# Nanobody design against a DUF2442 domain-containing protein

The target is a DUF2442 domain-containing protein from Paracoccaceae.

Target sequence: MARETVVYSYDHITHLGTISLIPEGQGRYKVMISDENMGSYHSPQAAVYDVANDHLGTTPWNIDLSTLGIPEDLSEWNRKVFAVVKGLRPA

Starting nanobody, numbered sequentially along the chain: QVQLVESGGGSVQAGGSLRLSCAASGSISSNDLMAWFRQAPGKGREGVAVIGGLTAYSDAVKGRFTISQDNAKNTLYLQMNSLKPEDTAMYYCAAVLDLTDYEITSDDDYYKYWGQGTQVTVSS

All structures and outcomes here come from computation, and no affinity has been measured.

## Contacts of CDR3 and CDR2

The first trial changes the binder's Glu103 to Asp and Thr105 to Ala, both in CDR3. Glu103 packs against the target's Lys86 and forms a salt bridge with it, while Thr105 only grazes Lys86 and Leu88. The pair probably makes a far worse binder, and no reliable complex emerges. Asp keeps the charge but may be too short to meet the lysine, although the two substitutions cannot be separated.

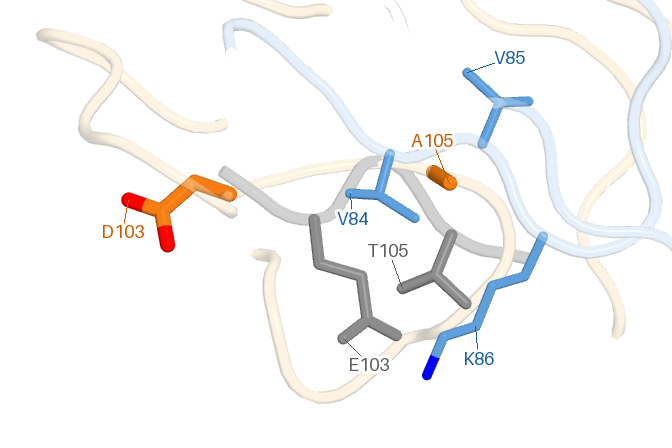
Glu103 to Asp and Thr105 to Ala near the target's Val84, Val85 and Lys86, with old side chains gray, new ones orange and target residues blue. Each close-up shows one of several predicted models, with close polar atoms joined by dashes; the text follows the consensus of the predictions, so the two can differ.

The next trial takes Ala56 to Ile in CDR2, where the alanine rests on the target's Leu88. For this binder, the substitution is predicted to hinder binding. Its placement on the target becomes uncertain, perhaps because a branched side chain needs more room than the methyl group occupies.

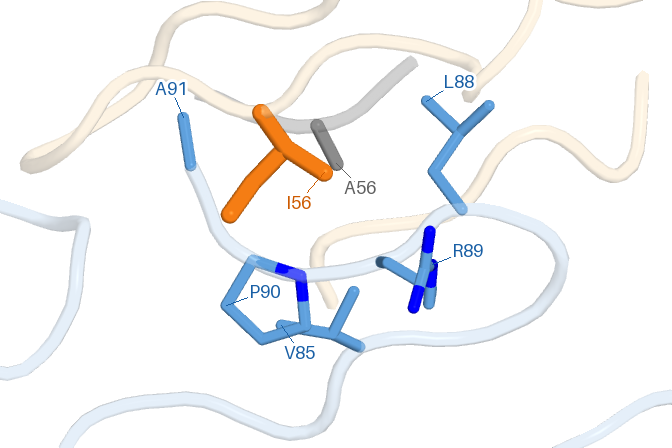
Ala56 to Ile beside the target's Val85, Leu88, Arg89, Pro90 and Ala91.

In CDR3, Ile104 to Val alters a residue that packs on the target's Ala83 and Val85 and makes backbone hydrogen bonds with Val84 and Lys86. Modelled association is disfavored relative to the starting design, and the binding mode is unresolved. Valine has the same backbone but one carbon fewer, so the likely cost is thinner hydrophobic packing against the target strand.

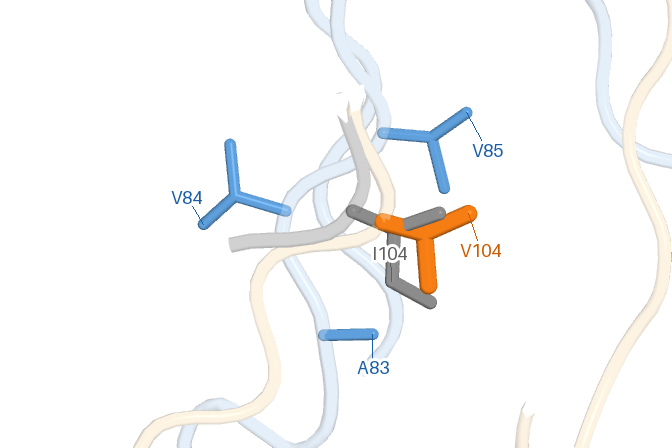
Ile104 to Val by the target's Ala83, Val84 and Val85.

Asp59 to Arg reverses a CDR2 charge that forms salt bridges with the target's Arg3 and Arg89, from a residue that also packs on Arg89. This is probably a neutral change, and the starting design stays in place. Arg59 still packs on Arg89 but now sits near two like charges, while the binder's Ser106 gains a hydrogen bond to the backbone of the target's Gly87. The salt bridges seem to contribute little, as can happen where water screens exposed charges.

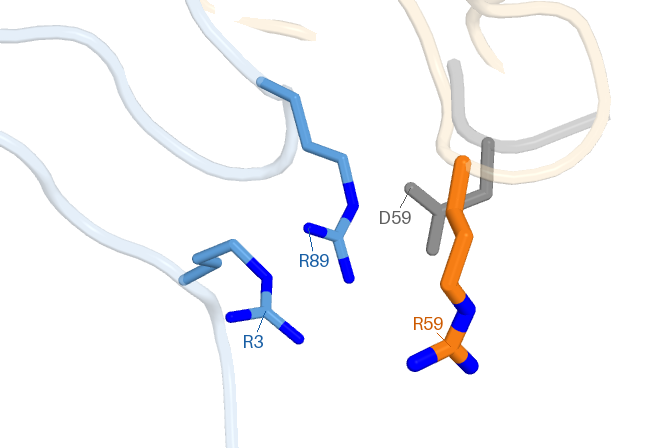
Asp59 to Arg with the target's Arg3 and Arg89.

Three CDR2 substitutions come together next: Leu54 to Ile, Tyr57 to Lys and Asp59 to Glu. Leu54 lies against the target's Val7, Pro23, Glu24 and Phe82. Tyr57 bonds backbone to backbone with Arg89 and packs on Ala91, and Asp59 pairs with the two arginines. Together the changes are expected to hinder binding severely, and the model finds no convincing arrangement. Earlier branching at 54 could spoil the fit, or lysine could be unwelcome near Arg89, but neither is tested alone.

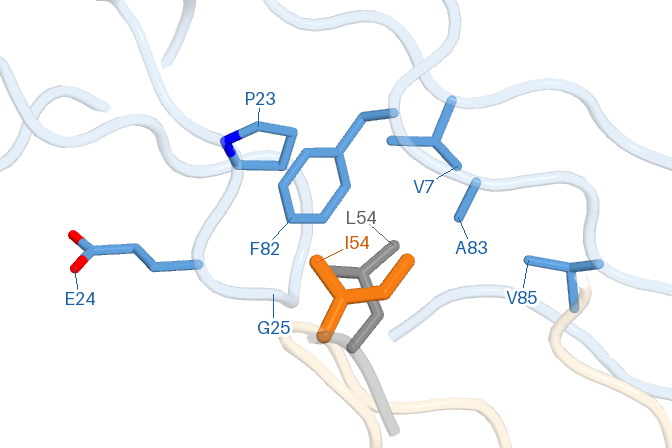
Leu54 to Ile among the target's Val7, Pro23, Glu24, Gly25, Phe82, Ala83 and Val85.

Leu54 to Thr is then combined with Glu103 to Asp, altering both the contact with the target's patch around Phe82 and the salt bridge to its Lys86. Predicted association is strongly disfavored relative to the starting design, with no dependable pose. Threonine offers less nonpolar surface than leucine, but Asp103 has already appeared in a much poorer variant, so either could be responsible.

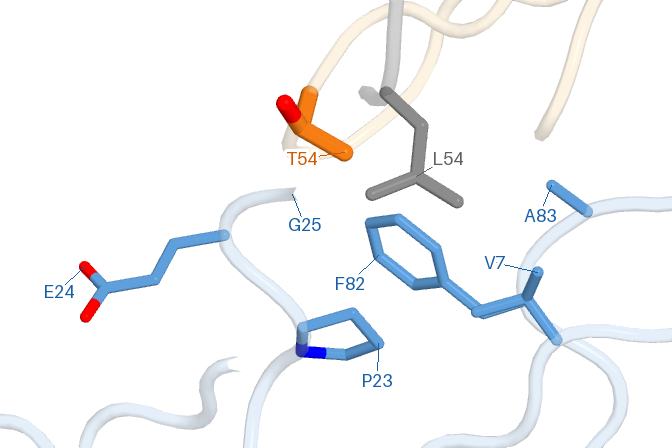
Leu54 to Thr near the target's Val7, Pro23, Glu24, Gly25, Phe82 and Ala83.

## Along the target's strand and tail

Glu103 to Tyr and Ser106 to Phe put two rings into CDR3. Glu103 holds the salt bridge to the target's Lys86, and Ser106 makes a backbone hydrogen bond with that lysine and packs on Leu88. The result is probably a worse binder, and its position on the target is unclear. The lost charge at 103 and the added bulk at 106 are both plausible causes.

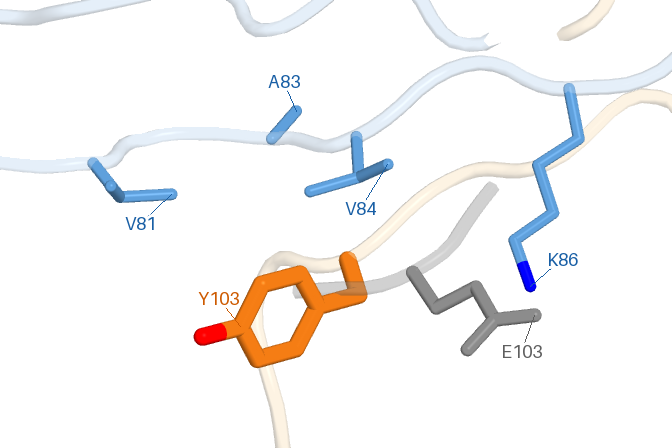
Glu103 to Tyr beside the target's Val81, Ala83, Val84 and Lys86.

Another trial pairs Tyr57 to Phe with Ile104 to Leu. Tyr57 meets the target's tail at Arg89 and Ala91, and Ile104 runs along its strand, packing on Ala83 and Val85. The pair is predicted to help binding and becomes the best design so far. Phe57 retains the tyrosine's contacts, while Leu104 keeps the backbone bonds and Val85 but gives up Ala83. The contacts do not explain the gain, and neither substitution can take sole credit.

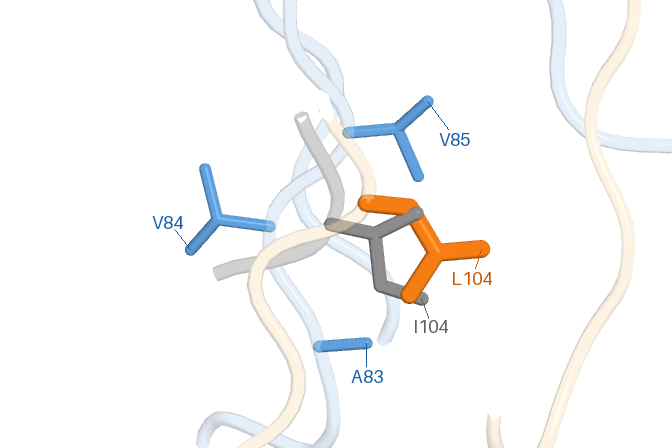
Ile104 to Leu with the target's Ala83, Val84 and Val85.

On that design, Tyr102 to Phe is tried with Leu104 to Ala. Tyr102 packs on the target's Ala83 and shares a backbone hydrogen bond with Val84, and Leu104 covers Val85. Computed association is heavily disfavored relative to the best design so far, and no trustworthy complex forms. Alanine removes most of the side chain at 104, which would fit the earlier loss with valine, though this trial does not isolate it.

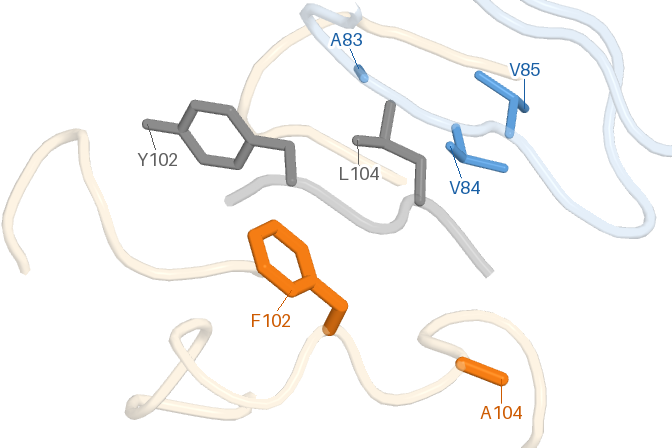
Leu104 to Ala and Tyr102 to Phe, overlaid on the earlier design's pose, by the target's Ala83, Val84 and Val85.

Ala56 to Phe returns to the small CDR2 residue on the target's Leu88. It probably gives a far worse binder, for which the model cannot settle on a pose. Isoleucine and the larger phenylalanine have each lost ground on their own here, suggesting a tight space where extra hydrophobic bulk gets in the way.

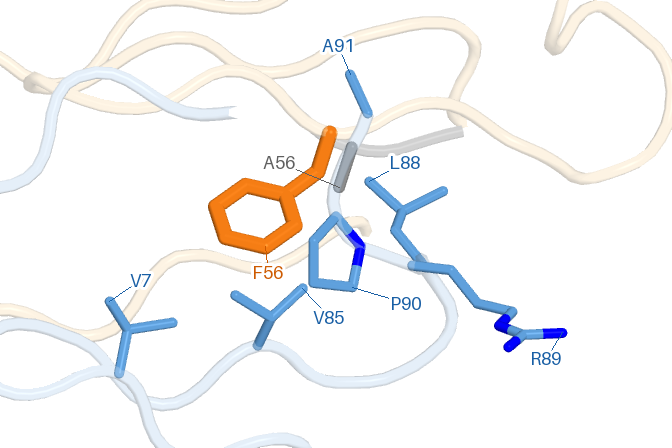
Ala56 to Phe amid the target's Val7, Val85, Leu88, Arg89, Pro90 and Ala91.

Tyr102 to Phe now comes alone, removing only the hydroxyl from the ring that packs on the target's Ala83. The substitution is predicted to help binding and is carried forward. The packing and the backbone bond to the target's Val84 are unchanged, so the reason is not evident, although a less polar ring may suit this nonpolar stretch. The result also points to Leu104 to Ala as the damaging half of the earlier pair.

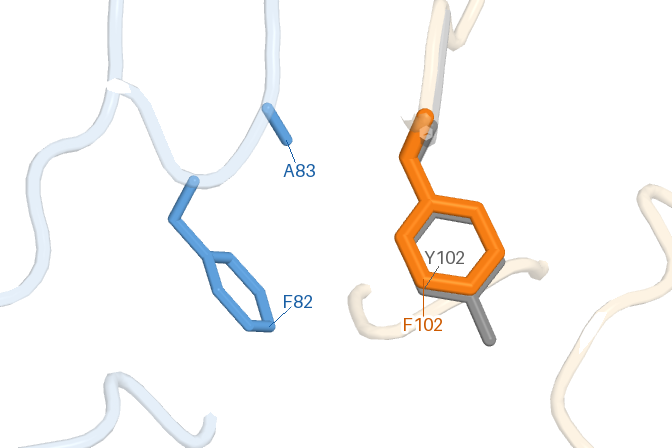
Tyr102 to Phe next to the target's Phe82 and Ala83.

## CDR2 and the patch around the target's Phe82

This trial combines Leu33 to Ile, Leu54 to Tyr and Thr55 to Val. Leu33, in CDR1, has no lasting contact with the target. Leu54 touches the target's Val7, Pro23, Glu24 and Phe82, and Thr55 makes a backbone hydrogen bond with Ala91. For the binder carrying all three, modelled association is favored, making it the best design so far.

Tyr54 keeps Val7, Pro23 and Phe82, trades Glu24 for Gly25, reaches Pro90 and hydrogen-bonds to the backbone of Ala91. Val55 keeps its backbone bond and adds packing on Ala91, a contact the binder's Phe57 loses. Ile33 stays clear of the target, while the binder's Ala56 and Ser106 pick up the target's Val85 and Gly87, respectively. A ring spanning the patch and the tail is an attractive explanation, but the gain belongs to the set.

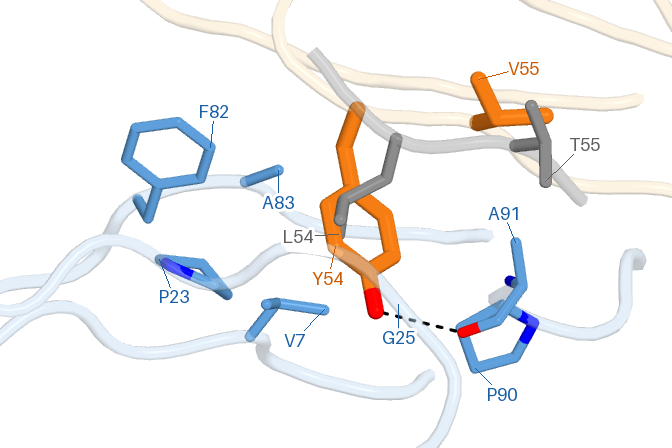
Leu54 to Tyr and Thr55 to Val with the target's Val7, Pro23, Gly25, Phe82, Ala83, Pro90 and Ala91.

## The target's arginines and the stretch from Val85 to Leu88

Asp59 to Trp is paired with Ser106 to Asn. Asp59 bridges to the target's Arg3 and Arg89, while Ser106 hydrogen-bonds to the backbone of Lys86 and Gly87 and packs on Gly87 and Leu88. The change is probably neutral and is not carried forward. Asn106 reproduces the serine's contacts, Trp59 packs on both arginines, and the binder's framework Lys62 loses its hydrogen bond to the target's Pro90. Packing by the broad ring may make up for the lost salt bridges.

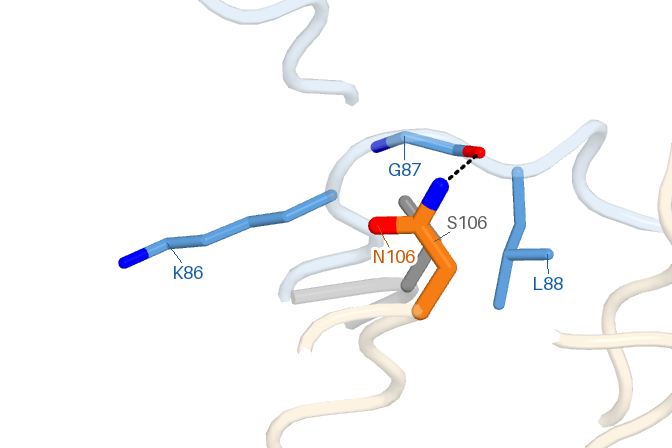
Ser106 to Asn beside the target's Lys86, Gly87 and Leu88.

Asp59 to Ser and Leu104 to Arg follow, replacing the acid that faces the target's arginines and the leucine that lies on its Val85. They are expected to hinder binding greatly, and the complex is no longer well defined. Since position 59 has tolerated losing its negative charge, the likelier cause is a charged arginine against nonpolar Val85, though Ser59 may contribute.

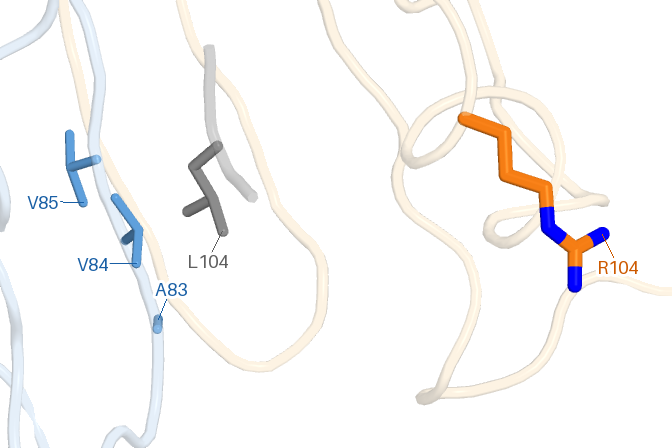
Leu104 to Arg, superimposed on the earlier design's pose, near the target's Ala83, Val84 and Val85.

Ser106 to Leu is tried alone, at the residue that hydrogen-bonds to the target's Lys86 and Gly87 and packs on Gly87 and Leu88. Predicted association is sharply disfavored relative to the best design so far, with no credible placement. Given the results with Phe and Asn, this position appears to need a compact polar side chain so close to the target's backbone.

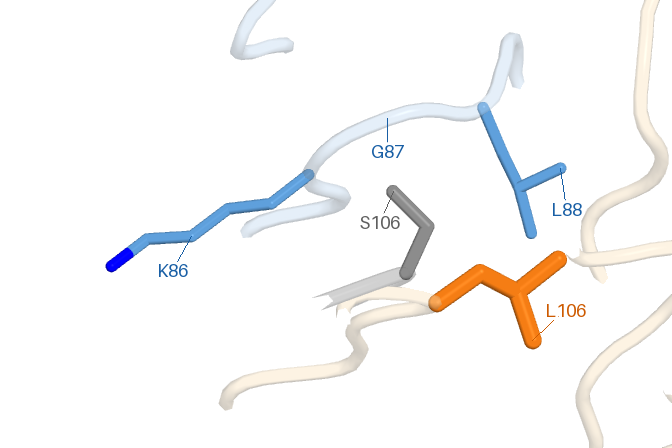
Ser106 to Leu by the target's Lys86, Gly87 and Leu88.

## Contacts at the target's Phe82 and along its tail

Gly53 to Asn in CDR2 comes with Ser106 to Asp. Gly53 only brushes the target's Phe82, and Ser106 sits against Lys86, Gly87 and Leu88. This is probably a better binder, and both substitutions are kept. Asn53 packs on Phe82 and hydrogen-bonds to its backbone. Asp106 loses the bond to Gly87 but keeps the other contacts, and the binder's Phe57 regains the target's Ala91. The new bond at 53 may help, as may an acid near a positively charged tail, although Asp106 shows no salt bridge.

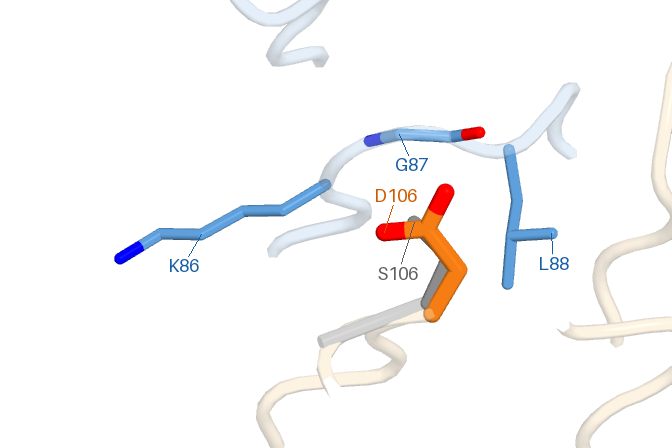
Ser106 to Asp with the target's Lys86, Gly87 and Leu88.

Phe57 to Leu and Asp59 to Pro both face the target's tail. Phe57 packs on Ala91 and bonds to the backbone of Arg89, and Asp59 pairs with Arg3 and Arg89. For this binder, the pair is predicted to hinder binding. Leu57 keeps the backbone bond but misses Ala91, Pro59 retains only packing on Arg89, and the binder's Lys62 moves away from that arginine. Sparser packing or proline's constraint on the backbone could account for the loss.

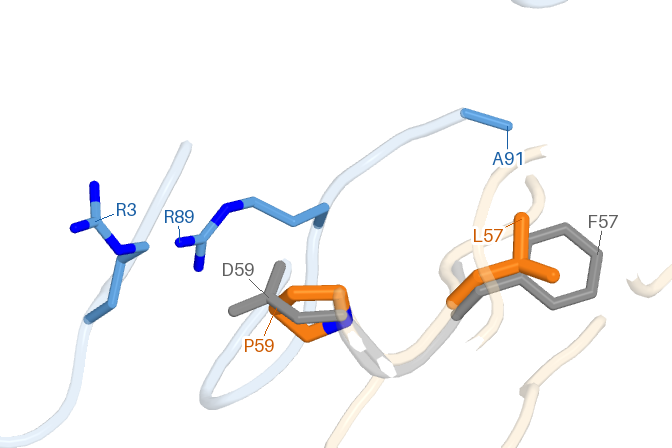
Phe57 to Leu and Asp59 to Pro near the target's Arg3, Arg89 and Ala91.

Asn53 to Tyr and Phe102 to Asn exchange an amide for a ring and a ring for an amide. Asn53 packs on the target's Phe82 and bonds to its backbone, while Phe102 packs on Ala83 and bonds to the backbone of Val84. Computed association is strongly disfavored relative to the best design so far. Tyr53 keeps the packing but loses the hydrogen bond, Asn102 adds its own bond to the Phe82 backbone while retaining the old contacts, and the binder's Phe57 loses the target's Ala91. These modest shifts hardly explain so large a drop, though an amide probably covers Ala83 less well than a ring.

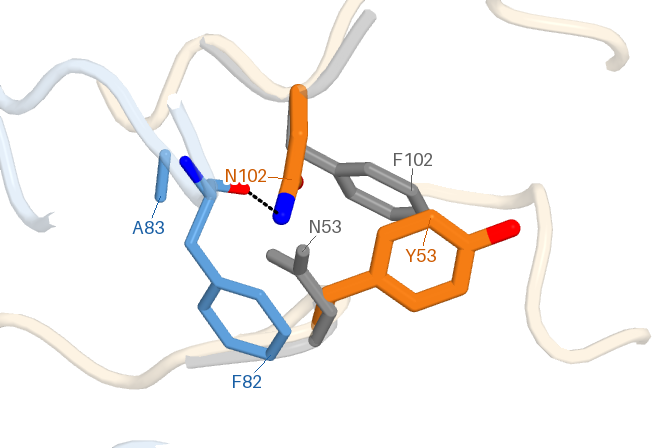
Phe102 to Asn and Asn53 to Tyr beside the target's Phe82 and Ala83.

## The whole interface

The best design overall carries Ile33, Asn53, Tyr54, Val55, Phe57, Phe102, Leu104 and Asp106. It is predicted to bind far better than the starting nanobody, and its interface is modelled with confidence.

Final sequence: QVQLVESGGGSVQAGGSLRLSCAASGSISSNDIMAWFRQAPGKGREGVAVIGNYVAFSDAVKGRFTISQDNAKNTLYLQMNSLKPEDTAMYYCAAVLDLTDFELTDDDDYYKYWGQGTQVTVSS

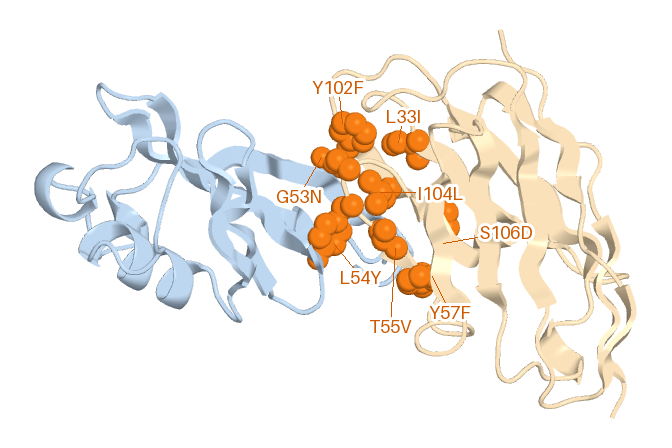
The final complex, with the target pale blue, the binder pale orange and side chains that differ from the start as orange spheres.

The predictions favor a binder that grips the target from Phe82 to Ala91 through backbone hydrogen bonds backed by well-fitted side chains. In CDR3, positions 102, 104 and 106 pair with the backbone of the target's Val84 and Lys86. The preferred residues are Phe at 102, a full-sized aliphatic residue such as Leu at 104, and a compact polar one such as Asp at 106. Glu103 is worth keeping opposite the target's Lys86, since every variant lacking it fares worse, although it is never changed alone.

In CDR2, the favored combination has Asn53 on the target's Phe82, Tyr54 spanning Val7, Pro23, Phe82 and Pro90, and Val55 and Phe57 bonded to the backbone of the tail. These all arrive with other substitutions, so their individual worth is uncertain. Position 56 is best left as alanine, against the target's Val85 and Leu88. Position 59 seems to need no particular charge despite its salt bridges. The predictions argue most clearly against bulk at 56, a large hydrophobic side chain at 106 and a shortened one at 104, and more tentatively against charge at 104 or losing the rings at 57 and 102.